A binder for this beta-lactamase has to settle on a largely helical surface where greasy and aromatic side chains lie among amides, acids and bases. The chemical problem is to cover the nonpolar patches without stranding a polar group or crowding a charge against its like. All structures and binding effects here are predictions and may be mistaken.

The target sequence is MLKKLFLFILFFCFSFGEELEEYISKCNNGDAKACLEAGVFYDSKEKDIIKRRELQKPLFQKGCDLGNGMSCLNLHSIYVFENKFIEALQYLKTGCENLNHPTSCQQLGLAYKMGDYGLNKDIKKAKFYYKKACKLGLQLSCNYAKEL

The starting antibody Fv is VH: QVQLVQSGGEVKKPGASVKVSCKASGYTFTNDLISWVRQAPGQGLEWMGWILMGADLDNYEQKFQGRVTMTTDTSTGTAYMELRSLTSDDTAVYYCARGLRKPGKRDINAVMAVWGQGTTVTVSS VL: DIQLTQSPDSLAVSLGERATINCKSSQSIYDDYKKKNLLAWYQQKPGQPPKLLIYWASTRASGVPDRFSGSGSGTDFTLTISSLQAEDVAVYYCQQGYRMRITFGGGTKVDIK

Computed backbone of the complex, before any changes:
Amino acid sequence: MLKKLFLFILFFCFSFGEELEEYISKCNNGDAKACLEAGVFYDSKEKDIIKRRELQKPLFQKGCDLGNGMSCLNLHSIYVFENKFIEALQYLKTGCENLNHPTSCQQLGLAYKMGDYGLNKDIKKAKFYYKKACKLGLQLSCNYAKEL
Amino acid sequence: QVQLVQSGGEVKKPGASVKVSCKASGYTFTNDLISWVRQAPGQGLEWMGWILMGADLDNYEQKFQGRVTMTTDTSTGTAYMELRSLTSDDTAVYYCARGLRKPGKRDINAVMAVWGQGTTVTVSS
Amino acid sequence: DIQLTQSPDSLAVSLGERATINCKSSQSIYDDYKKKNLLAWYQQKPGQPPKLLIYWASTRASGVPDRFSGSGSGTDFTLTISSLQAEDVAVYYCQQGYRMRITFGGGTKVDIK
Repeated sequence: MLKKLFLFILFFCFSFGEELEEYISKCNNGDAKACLEAGVFYDSKEKDIIKRRELQKPLFQKGCDLGNGMSCLNLHSIYVFENKFIEALQYLKTGCENLNHPTSCQQLGLAYKMGDYGLNKDIKKAKFYYKKACKLGLQLSCNYAKEL
Repeated sequence: QVQLVQSGGEVKKPGASVKVSCKASGYTFTNDLISWVRQAPGQGLEWMGWILMGADLDNYEQKFQGRVTMTTDTSTGTAYMELRSLTSDDTAVYYCARGLRKPGKRDINAVMAVWGQGTTVTVSS
Repeated sequence: DIQLTQSPDSLAVSLGERATINCKSSQSIYDDYKKKNLLAWYQQKPGQPPKLLIYWASTRASGVPDRFSGSGSGTDFTLTISSLQAEDVAVYYCQQGYRMRITFGGGTKVDIK
């Protein structure tokens, strides 16, 4: 009984580390979603949020470069935490404009509505990006566009 | 004016799980920091964690690591908190709260400007 | 994590008199990027969710009466109610958010003397 419990604990720890290494390996081999999953593993693994974000950045960067829109959005959010608004806006635009990521488009619409990232408020552009997010499947963005 | 509307109260047995929802009514529930806070009867406020609405970024209080999962659904503007392996010590009112939003400057912050009405979870044998 | 110590645990004050609540953090909570002390004050009445009063140590939230004010910096912070009203009977909590890790003070119950 004690041997089986010890082996279970050992297998759990090994399986967790093996799972992360598998995602990183797939990421390095061009699997964009694996890059996202590898980065997300650090949410539970690293308690220091500054160190955690530094570990996540290269993984989300690679996922974004490989075409994963959520990786672009997560990277944008990390740059917002760091007050790097030029970089944050670049990745938000990449997610929406290059990768047609619905949530990135919705947030870009909000950014033009509010004048975030150093943008001038532009309700016409805000409506445009909300409509794009709507067409990409975000029903709330359809409502946001109508309210403008 | 943004309001946060939470799911109704629940009675659970020890060992069960509970999933509380928190939905914004009103404008713009995108990339907001959503905190979860609980309060046991007669006790103070206890922070459980936060999640960034629409992103895969979160931060849990250490005592809840492994038992809590916070998620969001951008299509409905809803945040969720699931607490597993409940004990009687988890009997509390559970609140969601949204960060302060200021136009013209992007800021992700821990100020809890808007609170949900609370969800009472009772864990009894 | 940063600990917040509120004092006193309870306070009885006559109507119209000044109430003073202290909150001490175990380390500085000044954020160099935001240029703010990341301290907030909340009021909670029985059966209600907390309500934001003060954020960034001294900024009054919208709709909060002028009799509520916050002050302090670094590690020492104060909530002042300049002229206590009957509706101010509540529990008051301080909260810090330095580096996006949140803690609350233990609370201060304010009653009418």

Binder residues carry H: or L: for the heavy or light chain, numbered sequentially along each, and target residues have no prefix. Each variant is compared with the template, the best design up to that point.

We begin with H:L57K in CDR-H2, where the leucine packs against R53 and F60. Predicted affinity falls sharply, and the variant has no reliable placement on the target. Lysine probably replaces a useful nonpolar contact with a charge poorly suited to these neighbours.

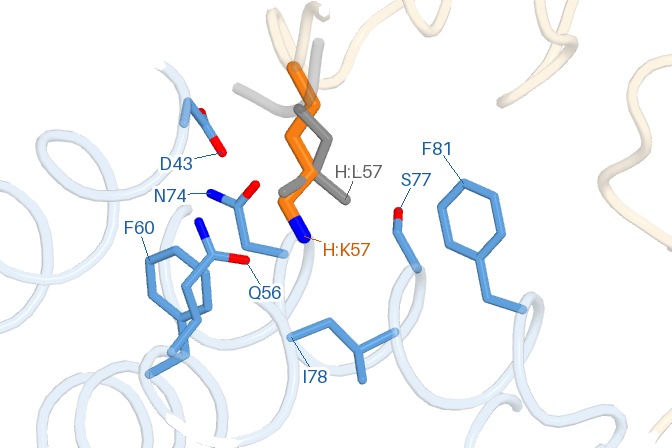
H:L57K near D43, Q56, F60 and F81, with the old side chain gray, the new one orange and target residues blue. In every panel, a dashed line is a polar contact in that particular model; the text goes by what most predictions agree on, which may be fewer bonds.

H:L57W changes the same leucine, together with H:G54R at a glycine that grazes M70, L73 and T103. The modelled interaction gets much weaker, with no dependable binding geometry. Both mutations add bulk, so crowding is plausible, but their effects cannot be separated.

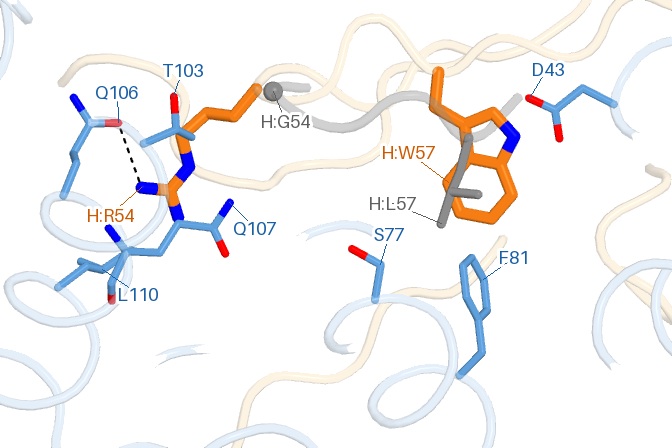
H:L57W and H:G54R, with D43, F81, T103 and Q107.

In CDR-H1, H:F29H replaces a phenylalanine whose backbone hydrogen-bonds to Y144. This is predicted to improve binding, and it becomes the template. The histidine makes no persistent contact, but the backbone of H:T30 gains a hydrogen bond to Q107. The smaller, more polar ring may help indirectly, by letting the loop settle differently.

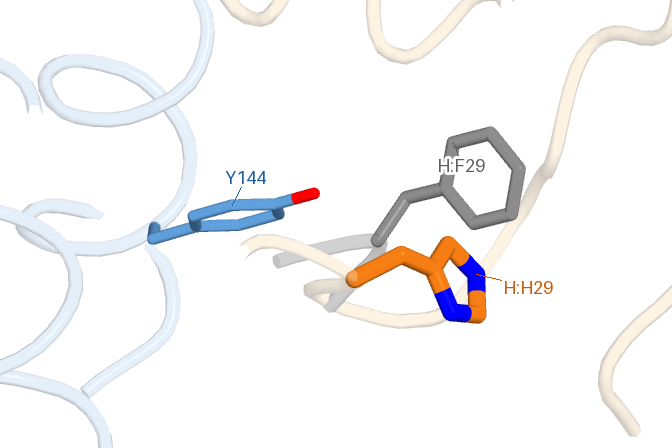
H:F29H beside Y144.

H:P103F and H:R106Q alter CDR-H3, where the proline rests on M114 and the arginine on V80, D116 and Y117. The pair is predicted to be severely damaging. No trustworthy complex emerges; losing the proline's backbone constraint is one possible cause.

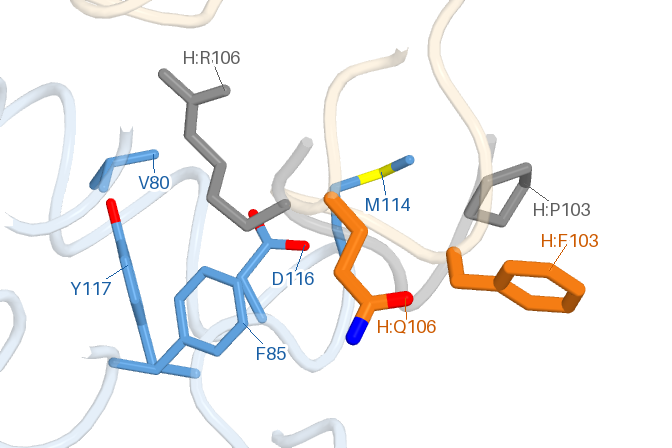
H:P103F and H:R106Q overlaid on the template's pose, near V80, M114, D116 and Y117.

H:R106E reverses that arginine's charge, while H:M53G removes a CDR-H2 methionine that brushes Q107. Predicted affinity drops steeply. Neither new residue holds a contact, and although L:Y33 picks up E82, H:T30 and H:N31 lose contacts with Q107. Glutamate could be repelled by D116, and glycine could loosen its loop.

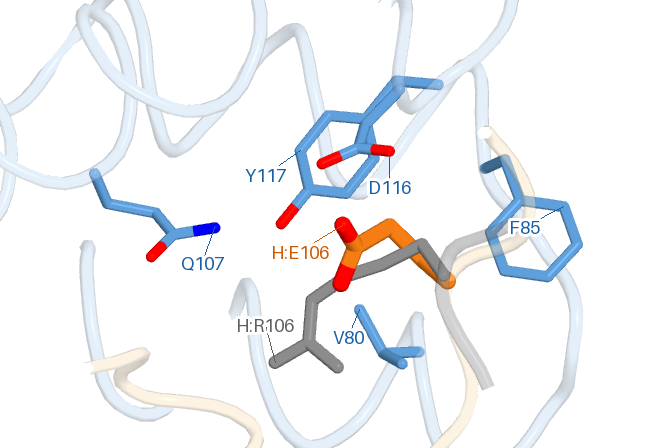
H:R106E with V80, F85, D116 and Y117.

L:G97N adds a side chain in CDR-L3, at a glycine with no lasting target contact. It is predicted to impair binding greatly, leaving the docking uncertain. Contacts do not explain this, though the loop may need glycine's small size or backbone freedom.

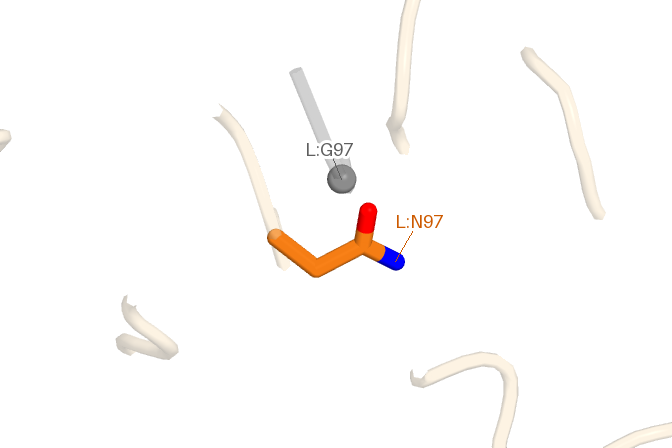
L:G97N, with no target residue near enough to draw.

H:L52Y exchanges a CDR-H2 leucine lying against F81 for tyrosine. The modelled interaction becomes far weaker, and no convincing pose is found. An aromatic neighbour does not guarantee room for another ring: the longer, hydroxyl-tipped side chain may simply not fit.

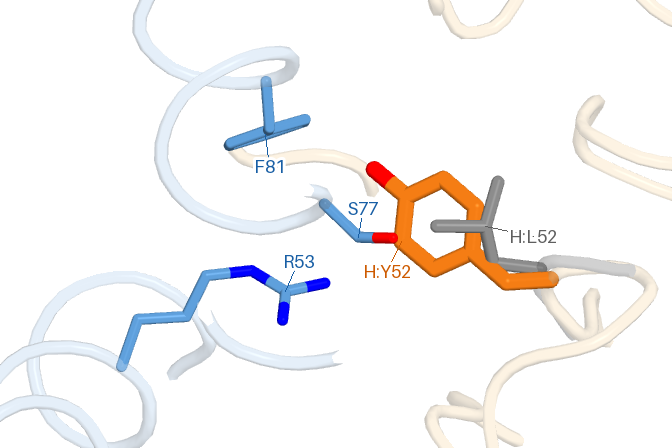
H:L52Y with R53, S77 and F81.

H:L57T shortens the leucine on F60, and L:Y33N replaces a CDR-L1 tyrosine that skims N83. Predicted affinity falls a long way. The asparagine still skims N83, while the threonine leaves F60 and only grazes D43, I49 and R52. H:N31 trades Q107 for S77. Lost nonpolar packing is a likely contributor, consistent with the other variants at H:57.

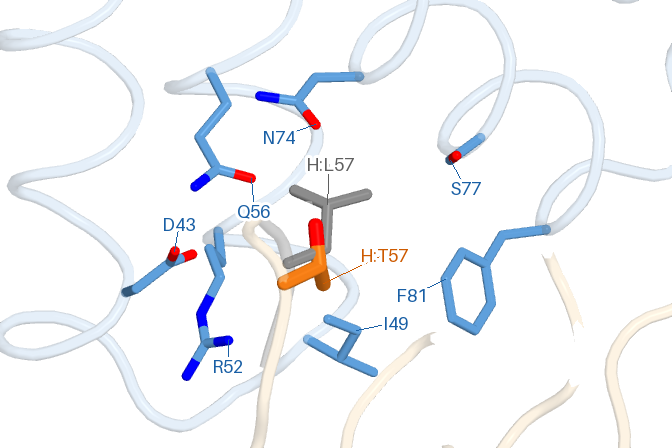
H:L57T with D43, I49 and R52.

Next come H:Y27L, at a CDR-H1 tyrosine lightly touching Y144, and H:R101W, at a CDR-H3 arginine salt-bridged to D116. Together they are predicted to be highly damaging, and the binder has no well-defined position. Tryptophan cannot keep the ion pair, though losing the tyrosine ring may matter too.

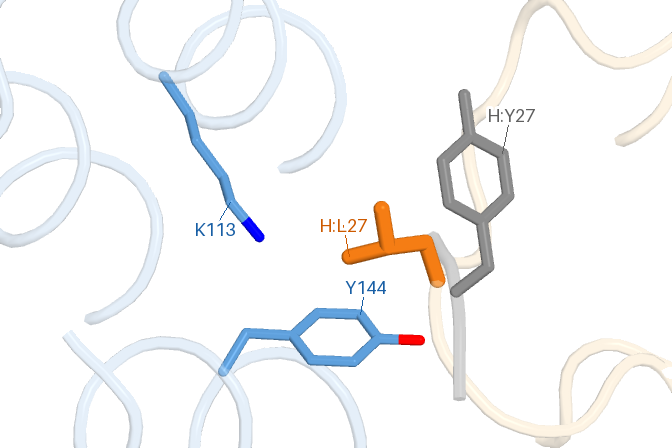
H:Y27L overlaid on the template's pose, beside K113 and Y144.

H:G104A and H:D107E each add a carbon in CDR-H3. The glycine shares a backbone hydrogen bond with M114, and the aspartate just reaches N83. The modelled interaction gets weaker. Alanine loses that bond and merely brushes G115, D116 and Y117, while glutamate holds no contact. CDR-H1 gains contacts with Y144, but H:N31 releases Q107. The added methyl may disturb a turn that suits glycine.

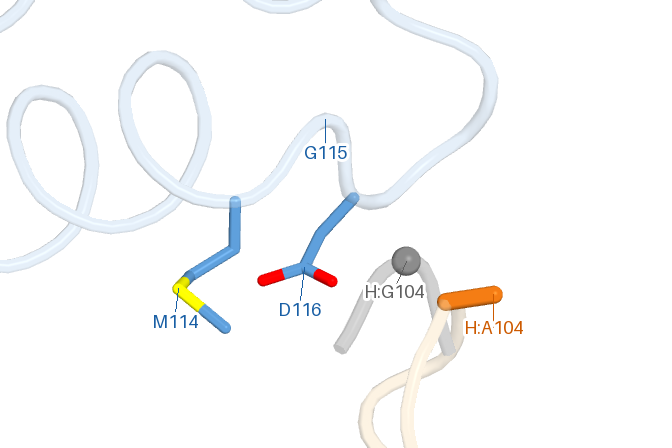
H:G104A with M114, G115 and D116.

H:G54F puts a ring on the glycine near M70, L73 and T103. It is predicted to be tolerated, with little net change, and the template stays. Phenylalanine packs on T103 and Q107, but H:T30 loses Q106 and Q107, so gain and loss seem to cancel. Bulk at H:54 is therefore, by itself, an unlikely explanation for the earlier H:G54R and H:L57W result.

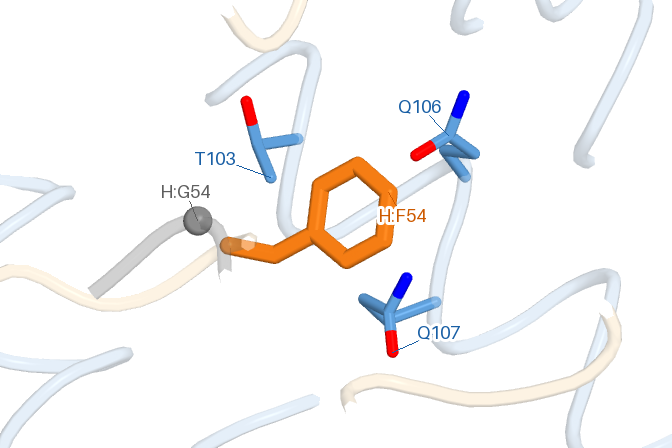
H:G54F with T103, Q106 and Q107.

H:P103I changes only the proline on M114. Predicted affinity plunges, and the complex cannot be placed with confidence. Since isoleucine is also nonpolar, proline's contribution is probably to loop shape, which would also fit the variant containing H:P103F.

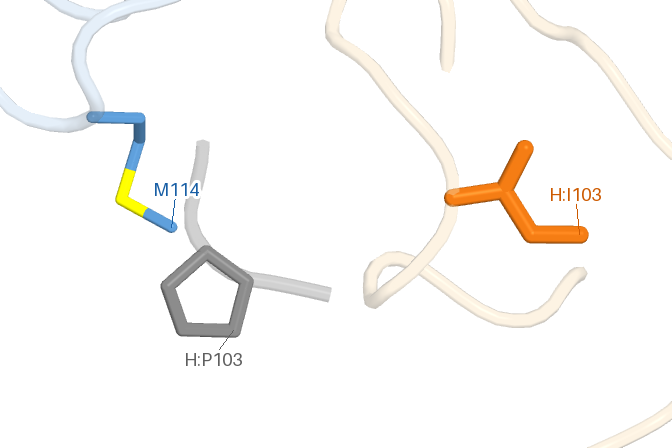
H:P103I overlaid on the template's pose, next to M114.

H:N31Q lengthens a CDR-H1 asparagine that packs on and hydrogen-bonds to Q107. This is predicted to impair binding. Glutamine keeps the packing, but both its own hydrogen bond and that of H:T30 to Q107 are missing, despite new loop contacts with Y144. The extra methylene probably misplaces the amide.

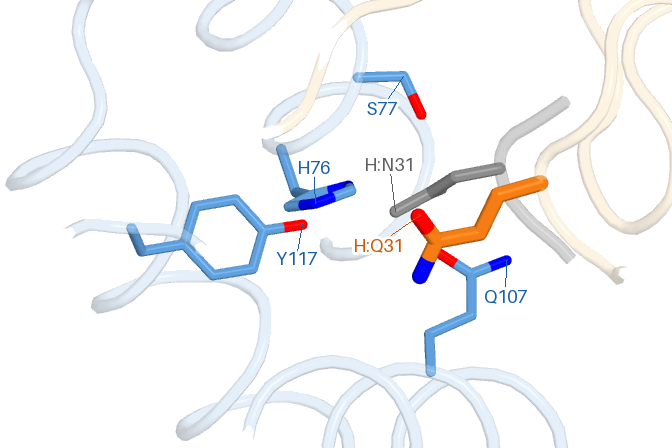
H:N31Q with H76, S77, Q107 and Y117.

The same H:N31Q is now combined with H:W50V, at a CDR-H2 tryptophan covering I49 and F81. The modelled interaction gets much weaker. Neither new side chain keeps a contact, and H:T30 loses Q106 and Q107. Because H:N31Q alone costs less, the further loss suggests that valine is too small to stand in for the indole.

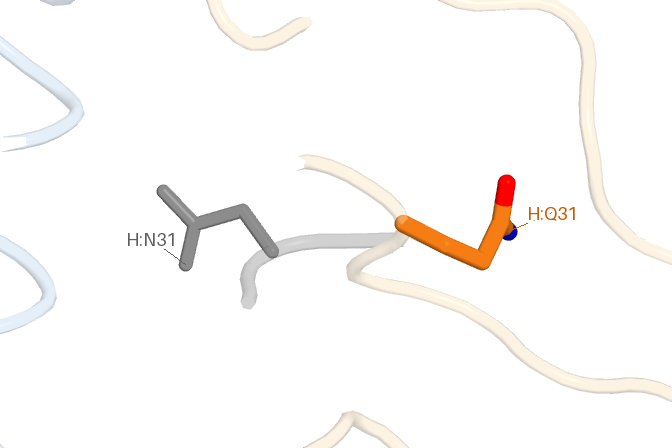
H:N31Q, with the old binder overlaid on the new pose and no target residue near enough to draw.

H:D56K reverses a CDR-H2 charge that packs on V40 and M70, with a backbone hydrogen bond to N74; L:Y33L accompanies it at the tyrosine skimming N83. The pair is predicted to be advantageous and joins H:F29H in the template. Lysine retains M70 and N74, and leucine packs on E82. H:G26 and H:Y27 engage Y144, while H:N31 gives up Q107. A positive charge may suit the nearby acids E37 and D43, but neither mutation can be credited alone.

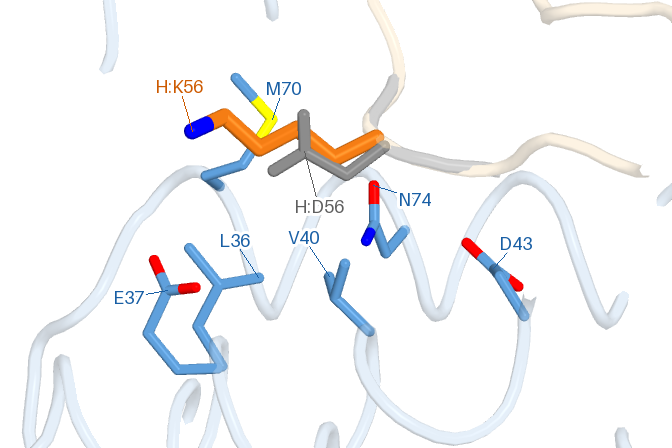
H:D56K with E37, V40, D43, M70 and N74.

H:R106P replaces an arginine that, in this template, hydrogen-bonds to Q107, packs on D116 and Y117, and forms a salt bridge with D116. Predicted affinity rises, and the mutation is kept. Proline packs against F85, D116 and Y117, while H:H29 gains a hydrogen bond to Q107, and H:T30 and H:A55 reach L73. A compact, rigid ring apparently repays the lost ion pair. This cautions against blaming the earlier H:R106Q and H:R106E outcomes on loss of arginine alone.

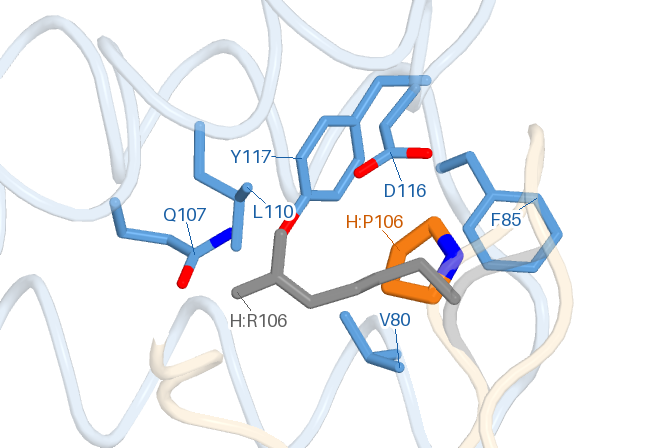
H:R106P with F85, Q107, D116 and Y117.

The best design carries H:F29H, H:D56K, H:R106P and L:Y33L, and its predicted binding is far stronger than at the start. Its sequence is VH: QVQLVQSGGEVKKPGASVKVSCKASGYTHTNDLISWVRQAPGQGLEWMGWILMGAKLDNYEQKFQGRVTMTTDTSTGTAYMELRSLTSDDTAVYYCARGLRKPGKPDINAVMAVWGQGTTVTVSS VL: DIQLTQSPDSLAVSLGERATINCKSSQSIYDDLKKKNLLAWYQQKPGQPPKLLIYWASTRASGVPDRFSGSGSGTDFTLTISSLQAEDVAVYYCQQGYRMRITFGGGTKVDIK

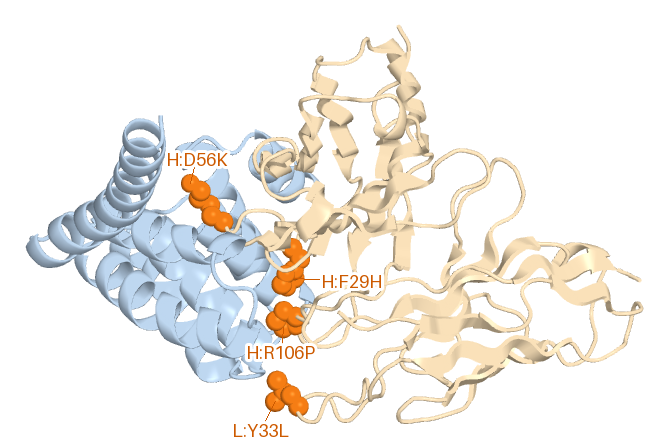
The final complex, with the target pale blue, the binder pale orange and the mutated side chains as orange spheres.

For this target, the predictions favor nonpolar cover for F81 and F60: tryptophan at H:50 and leucine at H:52 and H:57, with H:I108 and L:M100 also lying on F81. Around Q107 they favor compact polar residues, namely H:H29 and H:T30, which hydrogen-bond to it in the final model, and asparagine over glutamine at H:31. H:Y27 spreads its ring against L110, K113, Y130 and Y144.

Charge and loop shape complete the picture. In the final model H:K56 pairs with E37, and its companion mutation L:Y33L supplies packing on E82 and N83. CDR-H3 does best with proline at H:103 and H:106 and probably glycine at H:104, and CDR-L3 with glycine at L:97. The predictions argue against replacing H:P103 or L:G97, shrinking H:W50, placing a charge at H:57 or enlarging H:L52, and they show no net reward for bulk at H:54 that displaces existing contacts with Q107.